Biochemist: This site on a cupin domain protein from Pseudomonadota poses a mixed chemical problem: strand backbone that needs hydrogen-bond partners, nonpolar side chains to cover, and charges of both signs. The binder is a 91-residue minibinder.

The target sequence is: MNALHRRLATFLIFSLLLPLVASAQDGSTRTILNRADLPGAPGMEVISSILEVQPGATVPRHFHNGIESGYALEGATIQLPGKEPQLMATGAPIWNLPGIFHGGFKVIGPKPLKLYTVHVVDKSKPLFDGVERTK

The starting binder is: DDYDPPKPYASGVKNDDGTFTFTNDDDEDKTLTITFDVDVSDYDSANVYSYKEDGEIKFIVYFFDGDNQKSVTIQDDDVKEALKELLDVYQ

Modelled complex:
Amino acid sequence: MNALHRRLATFLIFSLLLPLVASAQDGSTRTILNRADLPGAPGMEVISSILEVQPGATVPRHFHNGIESGYALEGATIQLPGKEPQLMATGAPIWNLPGIFHGGFKVIGPKPLKLYTVHVVDKSKPLFDGVERTK
Amino acid sequence: DDYDPPKPYASGVKNDDGTFTFTNDDDEDKTLTITFDVDVSDYDSANVYSYKEDGEIKFIVYFFDGDNQKSVTIQDDDVKEALKELLDVYQ
């Protein structure tokens, strides 16, 4: 009786996969002030918010599934691709119809852009939709 | 002449360790797990989008805490390359 049992030593090598860490720049913050169903229009809601966009940040071209109305609480210099910088003045109105692409600008600074906006939109869909493809 | 909306984006969910796993909206087998060097600890979900600026593909991430949102722009070239693969976007 001379059975030599060779035990295979199973080395479990746990590779520590460090997560991919994204270096990121602060862009925008939207703070919801109020949200309510729209009486008489099932499936629609009204959202009021403050959007603040930091210098150097881009607001991509996008649309909403409803109307956006508002205006600039604190204006800033903005730049559209291939265009000269221009002022979005404090008090400038914002009006975007359902499904119509808008945005596509960078805030140049030095001050952040600050907007008060009201959206009257389809509750079943994302508020921020249809971001422009890169080609 | 090449504007073509709407296009794939990726939806992200926060993992227990604070990282976000993004899944291509059109291809559930395409995922990418990343974390961010900015404080996004208050947010539970995210979307990542691509856009073009001065001929370069760039990426913006929107984070959501229910109704509130925050965006950041990706700066790291290695992350940008991973996101190009995630979203099937190329120059």

Structural biologist: Every structure and binding outcome here comes from computation, and none is measured. Each variant is built on the current lead, initially the starting binder.

Biochemist: Would the variant with binder tyrosine 62 to alanine and aspartate 76 to glutamate bind less well than the current lead?

Structural biologist: Yes, far less well by prediction, so both mutations are dropped. Binder Tyr62, on strand 5, rests against target Phe128, while loop residue Asp76 only grazes target Val21 and Ser23. Losing the ring may be costly, but the variant cannot be placed reliably, and the two effects cannot be separated.

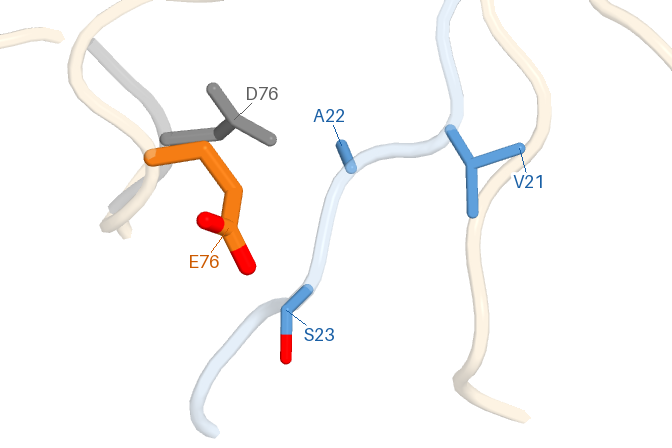
Aspartate 76 to glutamate near target Val21, Ala22 and Ser23, with the old side chain gray, the new one orange and target residues blue. Each close-up shows one of several predicted models, with close polar atoms joined by dashes; the discussion ignores those that don't recur across predictions.

Biochemist: Does binding rise after tyrosine 49 to tryptophan and tyrosine 51 to asparagine?

Structural biologist: No, predicted binding stays about flat, and the lead is unchanged. These strand 4 tyrosines touch target Val131 and Thr58, respectively, and neither replacement holds a steady contact. Those contacts may therefore contribute little.

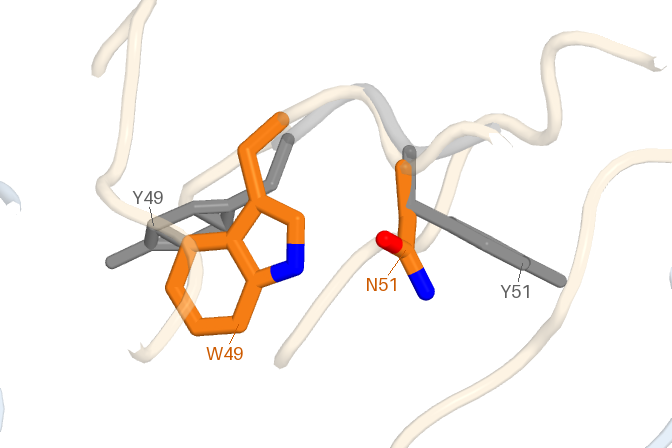
Tyrosine 49 to tryptophan and tyrosine 51 to asparagine, with the old binder overlaid on the new pose.

Biochemist: What is the verdict on lysine 7 to proline and proline 8 to valine: tighter, looser or the same?

Structural biologist: About the same, as modelled, so neither is kept. Lys7, in a binder loop, sits near the equally positive target Arg133. Pro7 instead meets target Val131, and Val8 lies against target Arg133 and Thr134. Relieving that apparent repulsion brings no net gain in this pair.

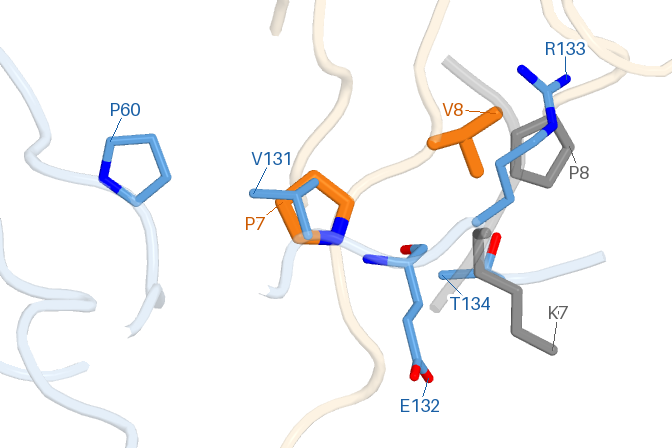
Lysine 7 to proline and proline 8 to valine, overlaid near target Pro60 and Val131 through Thr134.

Biochemist: Is the variant with tyrosine 9 to asparagine and threonine 35 to glutamate a weaker or stronger partner?

Structural biologist: Stronger, the prediction says, and it becomes the current lead. On binder strand 1, Tyr9 has no steady partner, whereas Asn9 touches target Arg133 and hydrogen-bonds to the backbone of target Thr134, as binder Ser50 now does too. On strand 3, Glu35 keeps threonine's backbone pairing with target Leu20 and Ala22. The small amide offers a plausible explanation, but neither mutation is tested alone.

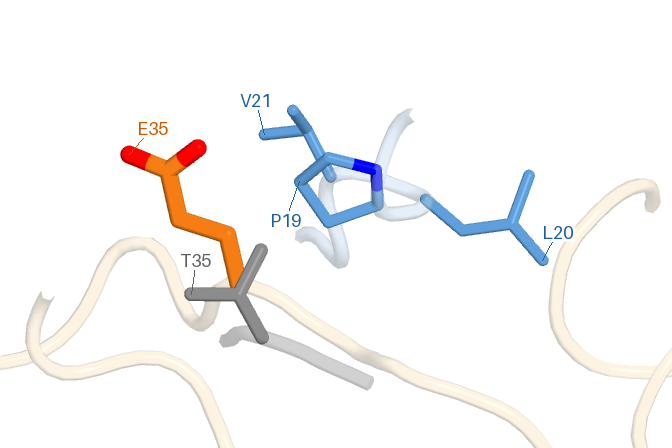
Threonine 35 to glutamate beside target Pro19, Leu20 and Val21.

Biochemist: Aspartate 67 to asparagine: good or bad for binding?

Structural biologist: Bad; computed binding drops, and aspartate stays. In its binder loop, Asp67 forms a salt bridge with target Arg35 and touches target Ile32 and Leu127. Asn67 makes only a backbone hydrogen bond with that isoleucine. The side chains are similar in size, so the negative charge probably matters, despite target Glu45 nearby.

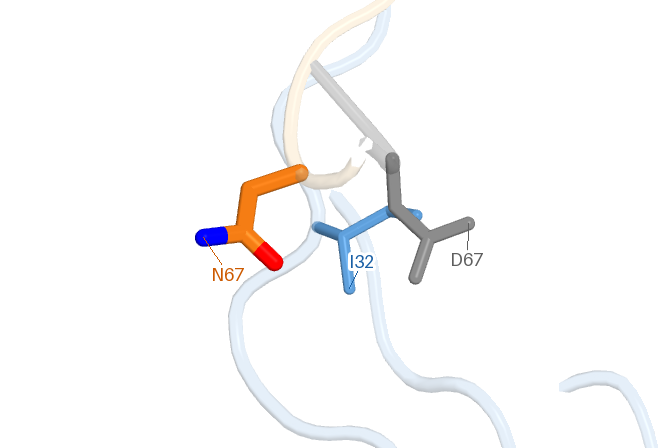
Aspartate 67 to asparagine, overlaid beside target Ile32.

Biochemist: Would aspartate 37 to glutamate with glutamate 53 to alanine bind less well?

Structural biologist: Yes, predicted binding is far weaker, and the lead stands. Binder loop residue Asp37 hydrogen-bonds along target Ala22, Ser23 and Ala24, while Glu53 on strand 4 pairs with target Lys106. Lengthening one acid or removing the other could hurt, but no dependable complex emerges to show which.

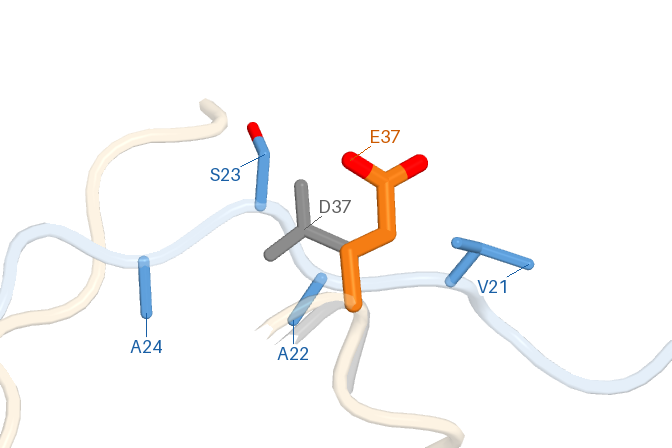
Aspartate 37 to glutamate beside target Val21 through Ala24.

Biochemist: Does binding rise after aspartate 37 to valine and valine 38 to tyrosine?

Structural biologist: No, it is predicted to fall, so both are discarded. Val37 retains backbone pairing with target Ala22 but loses aspartate's hydrogen bonds to target Ser23 and Ala24. Binder position 38 trades its contact with that Ala24 for a hydrogen bond to target Asp26, which may not repay the loss.

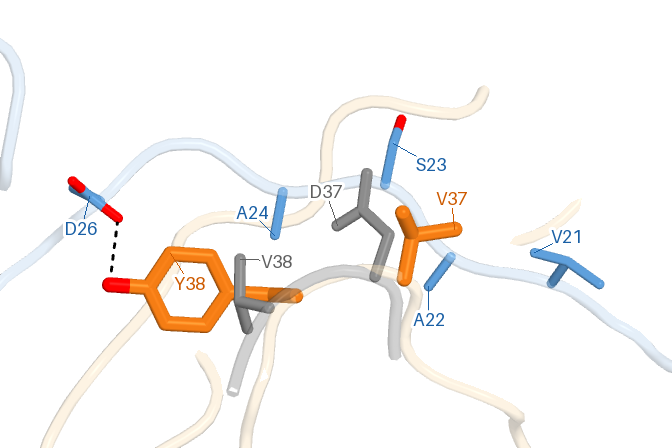
Aspartate 37 to valine and valine 38 to tyrosine near target Val21 through Ala24 and Asp26.

Biochemist: What is the verdict on asparagine 9 to aspartate with isoleucine 74 to valine?

Structural biologist: Looser, by prediction, and neither carries forward. Asp9 gains a salt bridge with target Arg133 but loses the hydrogen bond to target Thr134, perhaps because a carboxylate cannot donate one as an amide can. Position 74, on binder strand 6, only brushes the target either way, though its shortening could also contribute.

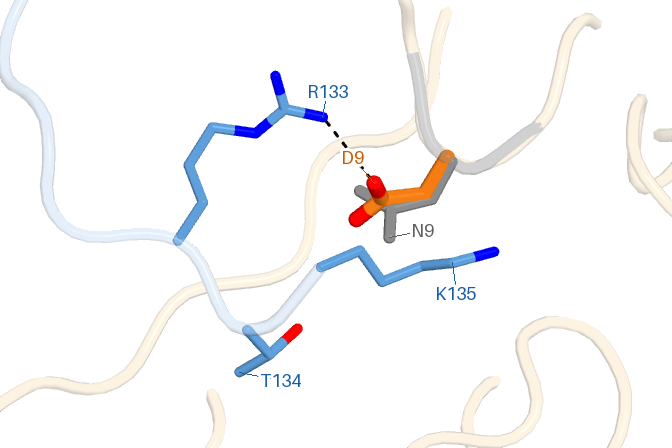
Asparagine 9 to aspartate, overlaid near target Arg133, Thr134 and Lys135.

Biochemist: Does lysine 52 to methionine make a weaker or stronger partner?

Structural biologist: Apparently neither, as computed, so lysine remains. On strand 4, Met52 settles against target Thr134, which lysine scarcely reaches. Meanwhile, binder Asn9 loses contact with target Arg133, so small gains and losses may cancel.

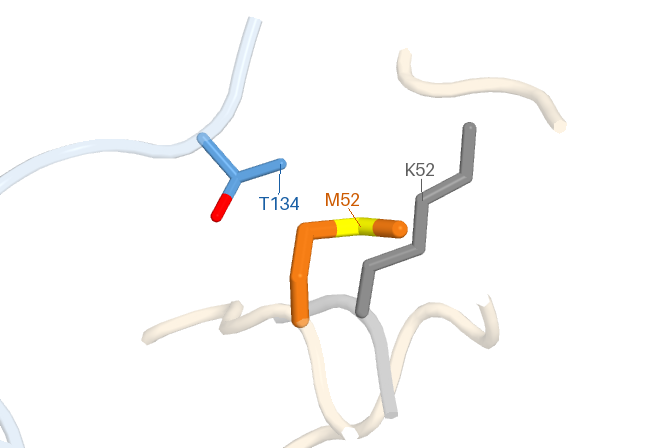
Lysine 52 to methionine beside target Thr134.

Biochemist: Tyrosine 62 to phenylalanine: good or bad for binding?

Structural biologist: Bad; modelled binding drops, and tyrosine stays. Both rings lie against target Pro60 and Phe128. This single mutation suggests that the hydroxyl is useful, but the contacts do not explain why.

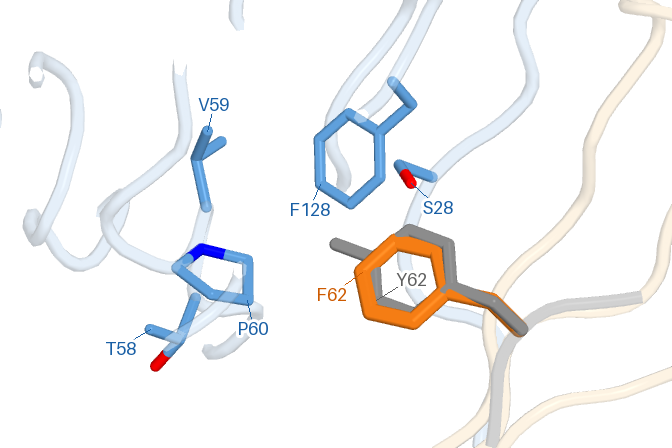
Tyrosine 62 to phenylalanine among target Ser28, Thr58, Val59, Pro60 and Phe128.

Biochemist: Would glutamine 69 to phenylalanine bind less well than the current lead?

Structural biologist: No, it is predicted to bind better, and it becomes the lead. On binder strand 6, Gln69 pairs with the backbone of target Arg30 and touches target Phe128. Phe69 preserves the pairing and adds contacts with target Ser28, Thr29 and Leu51. The broad, nonpolar ring probably covers this patch better than a flexible amide does.

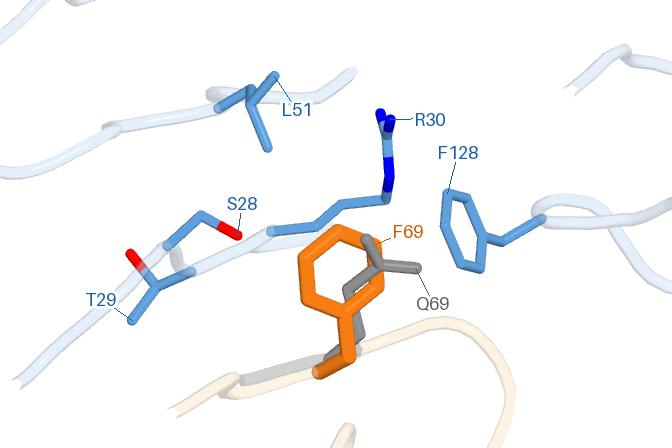
Glutamine 69 to phenylalanine among target Ser28, Thr29, Arg30, Leu51 and Phe128.

Biochemist: Does binding rise after lysine 70 to methionine?

Structural biologist: No, predicted binding falls sharply, so lysine stays. Lys70, also on strand 6, forms a salt bridge with target Asp26 and leans on target Thr29. Methionine offers similar length without the charge, which may explain the loss, although its own placement is uncertain.

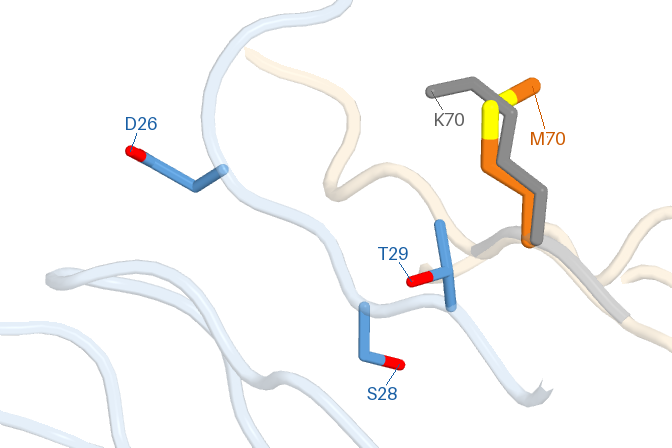
Lysine 70 to methionine near target Asp26, Ser28 and Thr29.

Biochemist: And lysine 70 to isoleucine: tighter, looser or the same?

Structural biologist: Much looser, as computed, and it too is dropped. Again there is no trustworthy bound arrangement. With flexible and branched nonpolar replacements both faring badly, the likeliest inference is that target Asp26 favors a positive partner here.

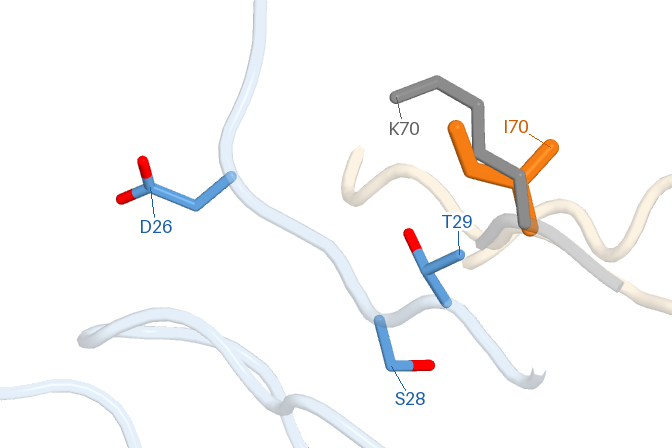
Lysine 70 to isoleucine near target Asp26, Ser28 and Thr29.

Biochemist: Is the variant with the binder's own aspartate 26 to glutamate, plus glutamate 53 to tyrosine, weaker or stronger?

Structural biologist: Far weaker, the prediction indicates, and the lead holds. Binder loop residue Asp26 has a salt bridge to target Arg133 that Glu26 fails to keep. Tyr53 touches target Thr58, Pro81, Phe105 and Lys106 and hydrogen-bonds to the backbone of target Gln79, but gives up the charge pairing with that lysine. The wider contact seemingly cannot offset the lost salt bridges, though neither mutation is isolated.

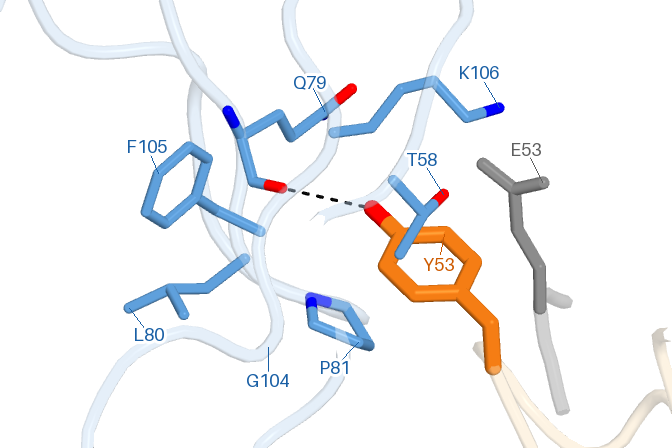
Glutamate 53 to tyrosine near target Thr58, Gln79, Pro81, Phe105 and Lys106.

Biochemist: Aspartate 25 to valine with aspartate 65 to valine: good or bad for binding?

Structural biologist: Good; predicted affinity rises, and this becomes the current lead. Neither binder position, 25 in a loop or 65 on strand 5, steadily touches the target before or after, so direct contacts do not explain it. Elsewhere, binder Asn9 and Ser50 gain hydrogen bonds to the backbone of target Thr134, and binder Asp26 switches from target Arg133 to Lys135. The effect may be indirect.

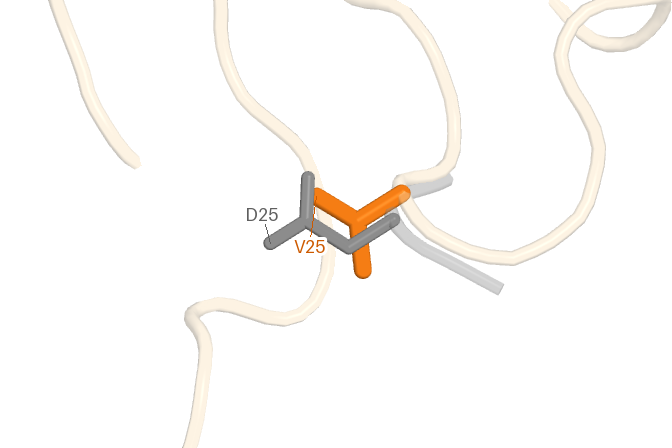
Aspartate 25 to valine, with no target residue close enough to draw.

Biochemist: Would tyrosine 3 to phenylalanine bind less well?

Structural biologist: Yes, far less well in the model, so tyrosine is retained. In the lead, this binder loop residue lies against target Phe63, Lys125 and Asp129, hydrogen-bonding to the aspartate. Phe3 moves to target Phe101, and binder Pro5, Lys7 and Asn9 also lose contacts. The hydroxyl plausibly anchors the whole amino-terminal segment.

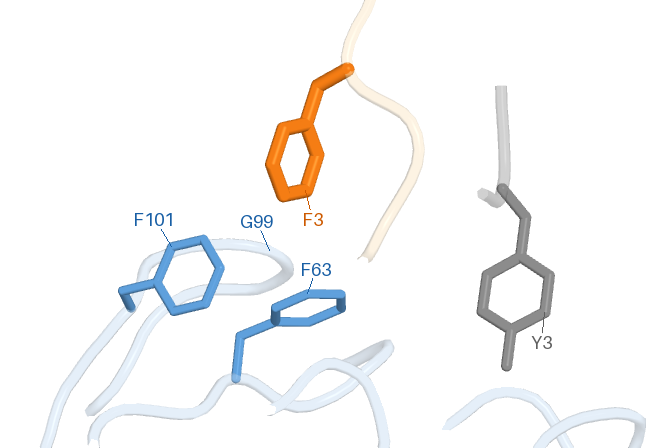
Tyrosine 3 to phenylalanine, overlaid near target Phe63, Gly99 and Phe101.

Biochemist: Does binding rise after phenylalanine 36 to leucine and tyrosine 62 to tryptophan?

Structural biologist: No, computed binding falls steeply, and both are rejected. On strand 3, Phe36 rests on target Ala22, which leucine only skims. Trp62 keeps target Pro60 but exchanges target Phe128 for Ser28, and binder Tyr3 loses its hydrogen bond. Either change in size could disturb the fit.

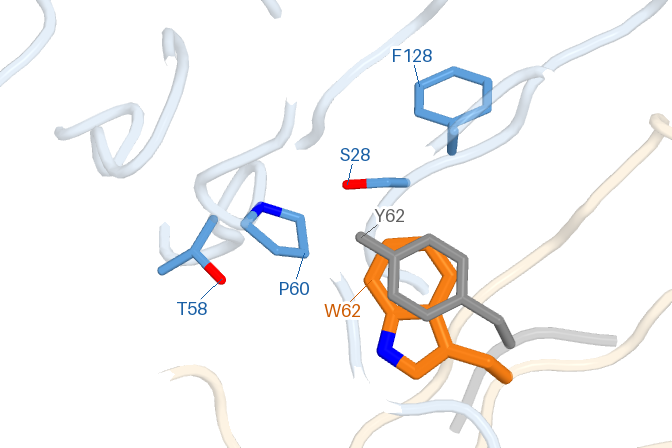
Tyrosine 62 to tryptophan among target Ser28, Thr58, Pro60 and Phe128.

Biochemist: What is the verdict on proline 6 to leucine with lysine 7 to glutamate?

Structural biologist: Much looser, by prediction, leaving the lead unchanged. Binder position 6 shifts from target Gly130 to Pro60. Glu7, like lysine, hydrogen-bonds with target Arg133, and it also touches target Glu132, but binder Tyr3 loses target Lys125 and Asp129. Proline's rigidity may help position this loop, although the charge reversal could matter too.

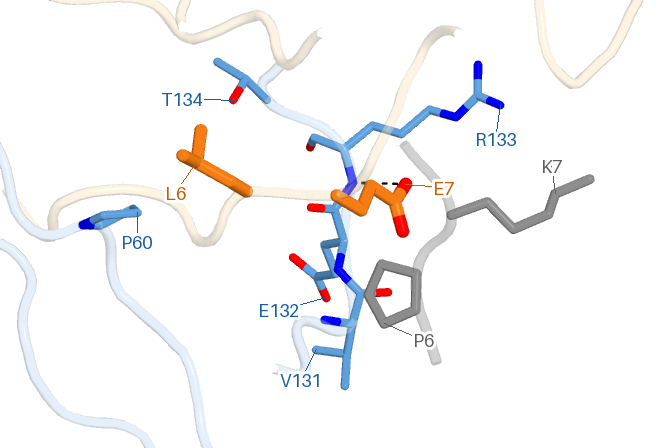
Proline 6 to leucine and lysine 7 to glutamate, overlaid near target Pro60 and Val131 through Thr134.

Biochemist: Does asparagine 9 to lysine make a weaker or stronger partner?

Structural biologist: Far weaker, as modelled, so asparagine stays. Lys9 loses the amide's contacts with target Arg133 and Thr134, and binder Tyr3 again leaves target Asp129. A long, positive side chain probably sits poorly beside the target's arginine.

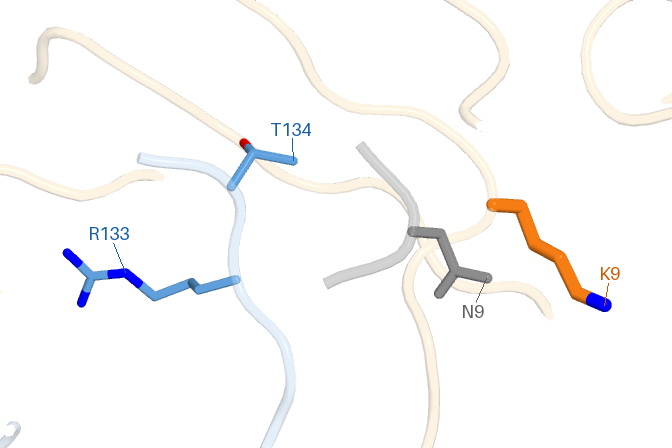
Asparagine 9 to lysine near target Arg133 and Thr134.

Biochemist: Which design is best overall?

Structural biologist: The current lead, which is predicted to bind far better than the start, with a confidently modelled interface. It carries tyrosine 9 to asparagine, aspartate 25 to valine, threonine 35 to glutamate, aspartate 65 to valine and glutamine 69 to phenylalanine.

Its sequence is: DDYDPPKPNASGVKNDDGTFTFTNVDDEDKTLTIEFDVDVSDYDSANVYSYKEDGEIKFIVYFFVGDNFKSVTIQDDDVKEALKELLDVYQ

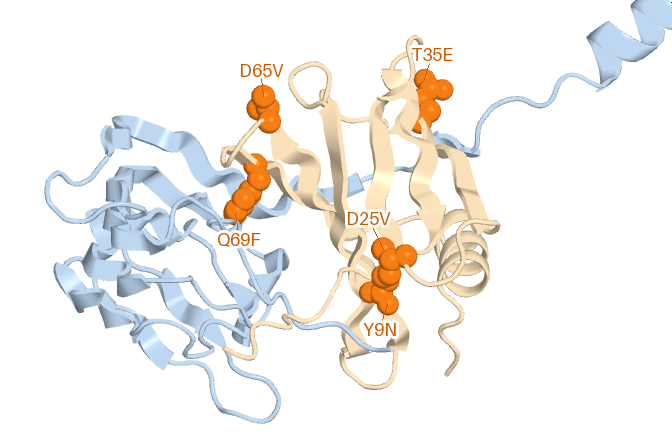
The whole final complex, with the target pale blue, the binder pale orange and side chains that differ from the start as orange spheres.

Biochemist: So what does this target want from a binder?

Structural biologist: The predictions favor backbone pairing along target Leu20 through Arg30, supplied by binder positions 35, 37, 69, 71, 73 and 75. Around that framework they favor particular aromatics: phenylalanine at 69 against target Leu51, tyrosine at 62 against target Pro60 and Phe128, and tyrosine at 3 hydrogen-bonding to target Asp129. They also favor a positive charge at 70 for target Asp26, a negative charge at 67 for target Arg35, and a small neutral amide at 9 for the backbone of target Thr134.

Support for binder Pro6, Asp26, Phe36, Asp37, Glu53 and the valines at 25 and 65 is less direct, because it comes from paired mutations. The changes to avoid, on these predictions, are removing the hydroxyl from binder Tyr3 or Tyr62, neutralizing binder Asp67 or Lys70, and placing lysine at position 9.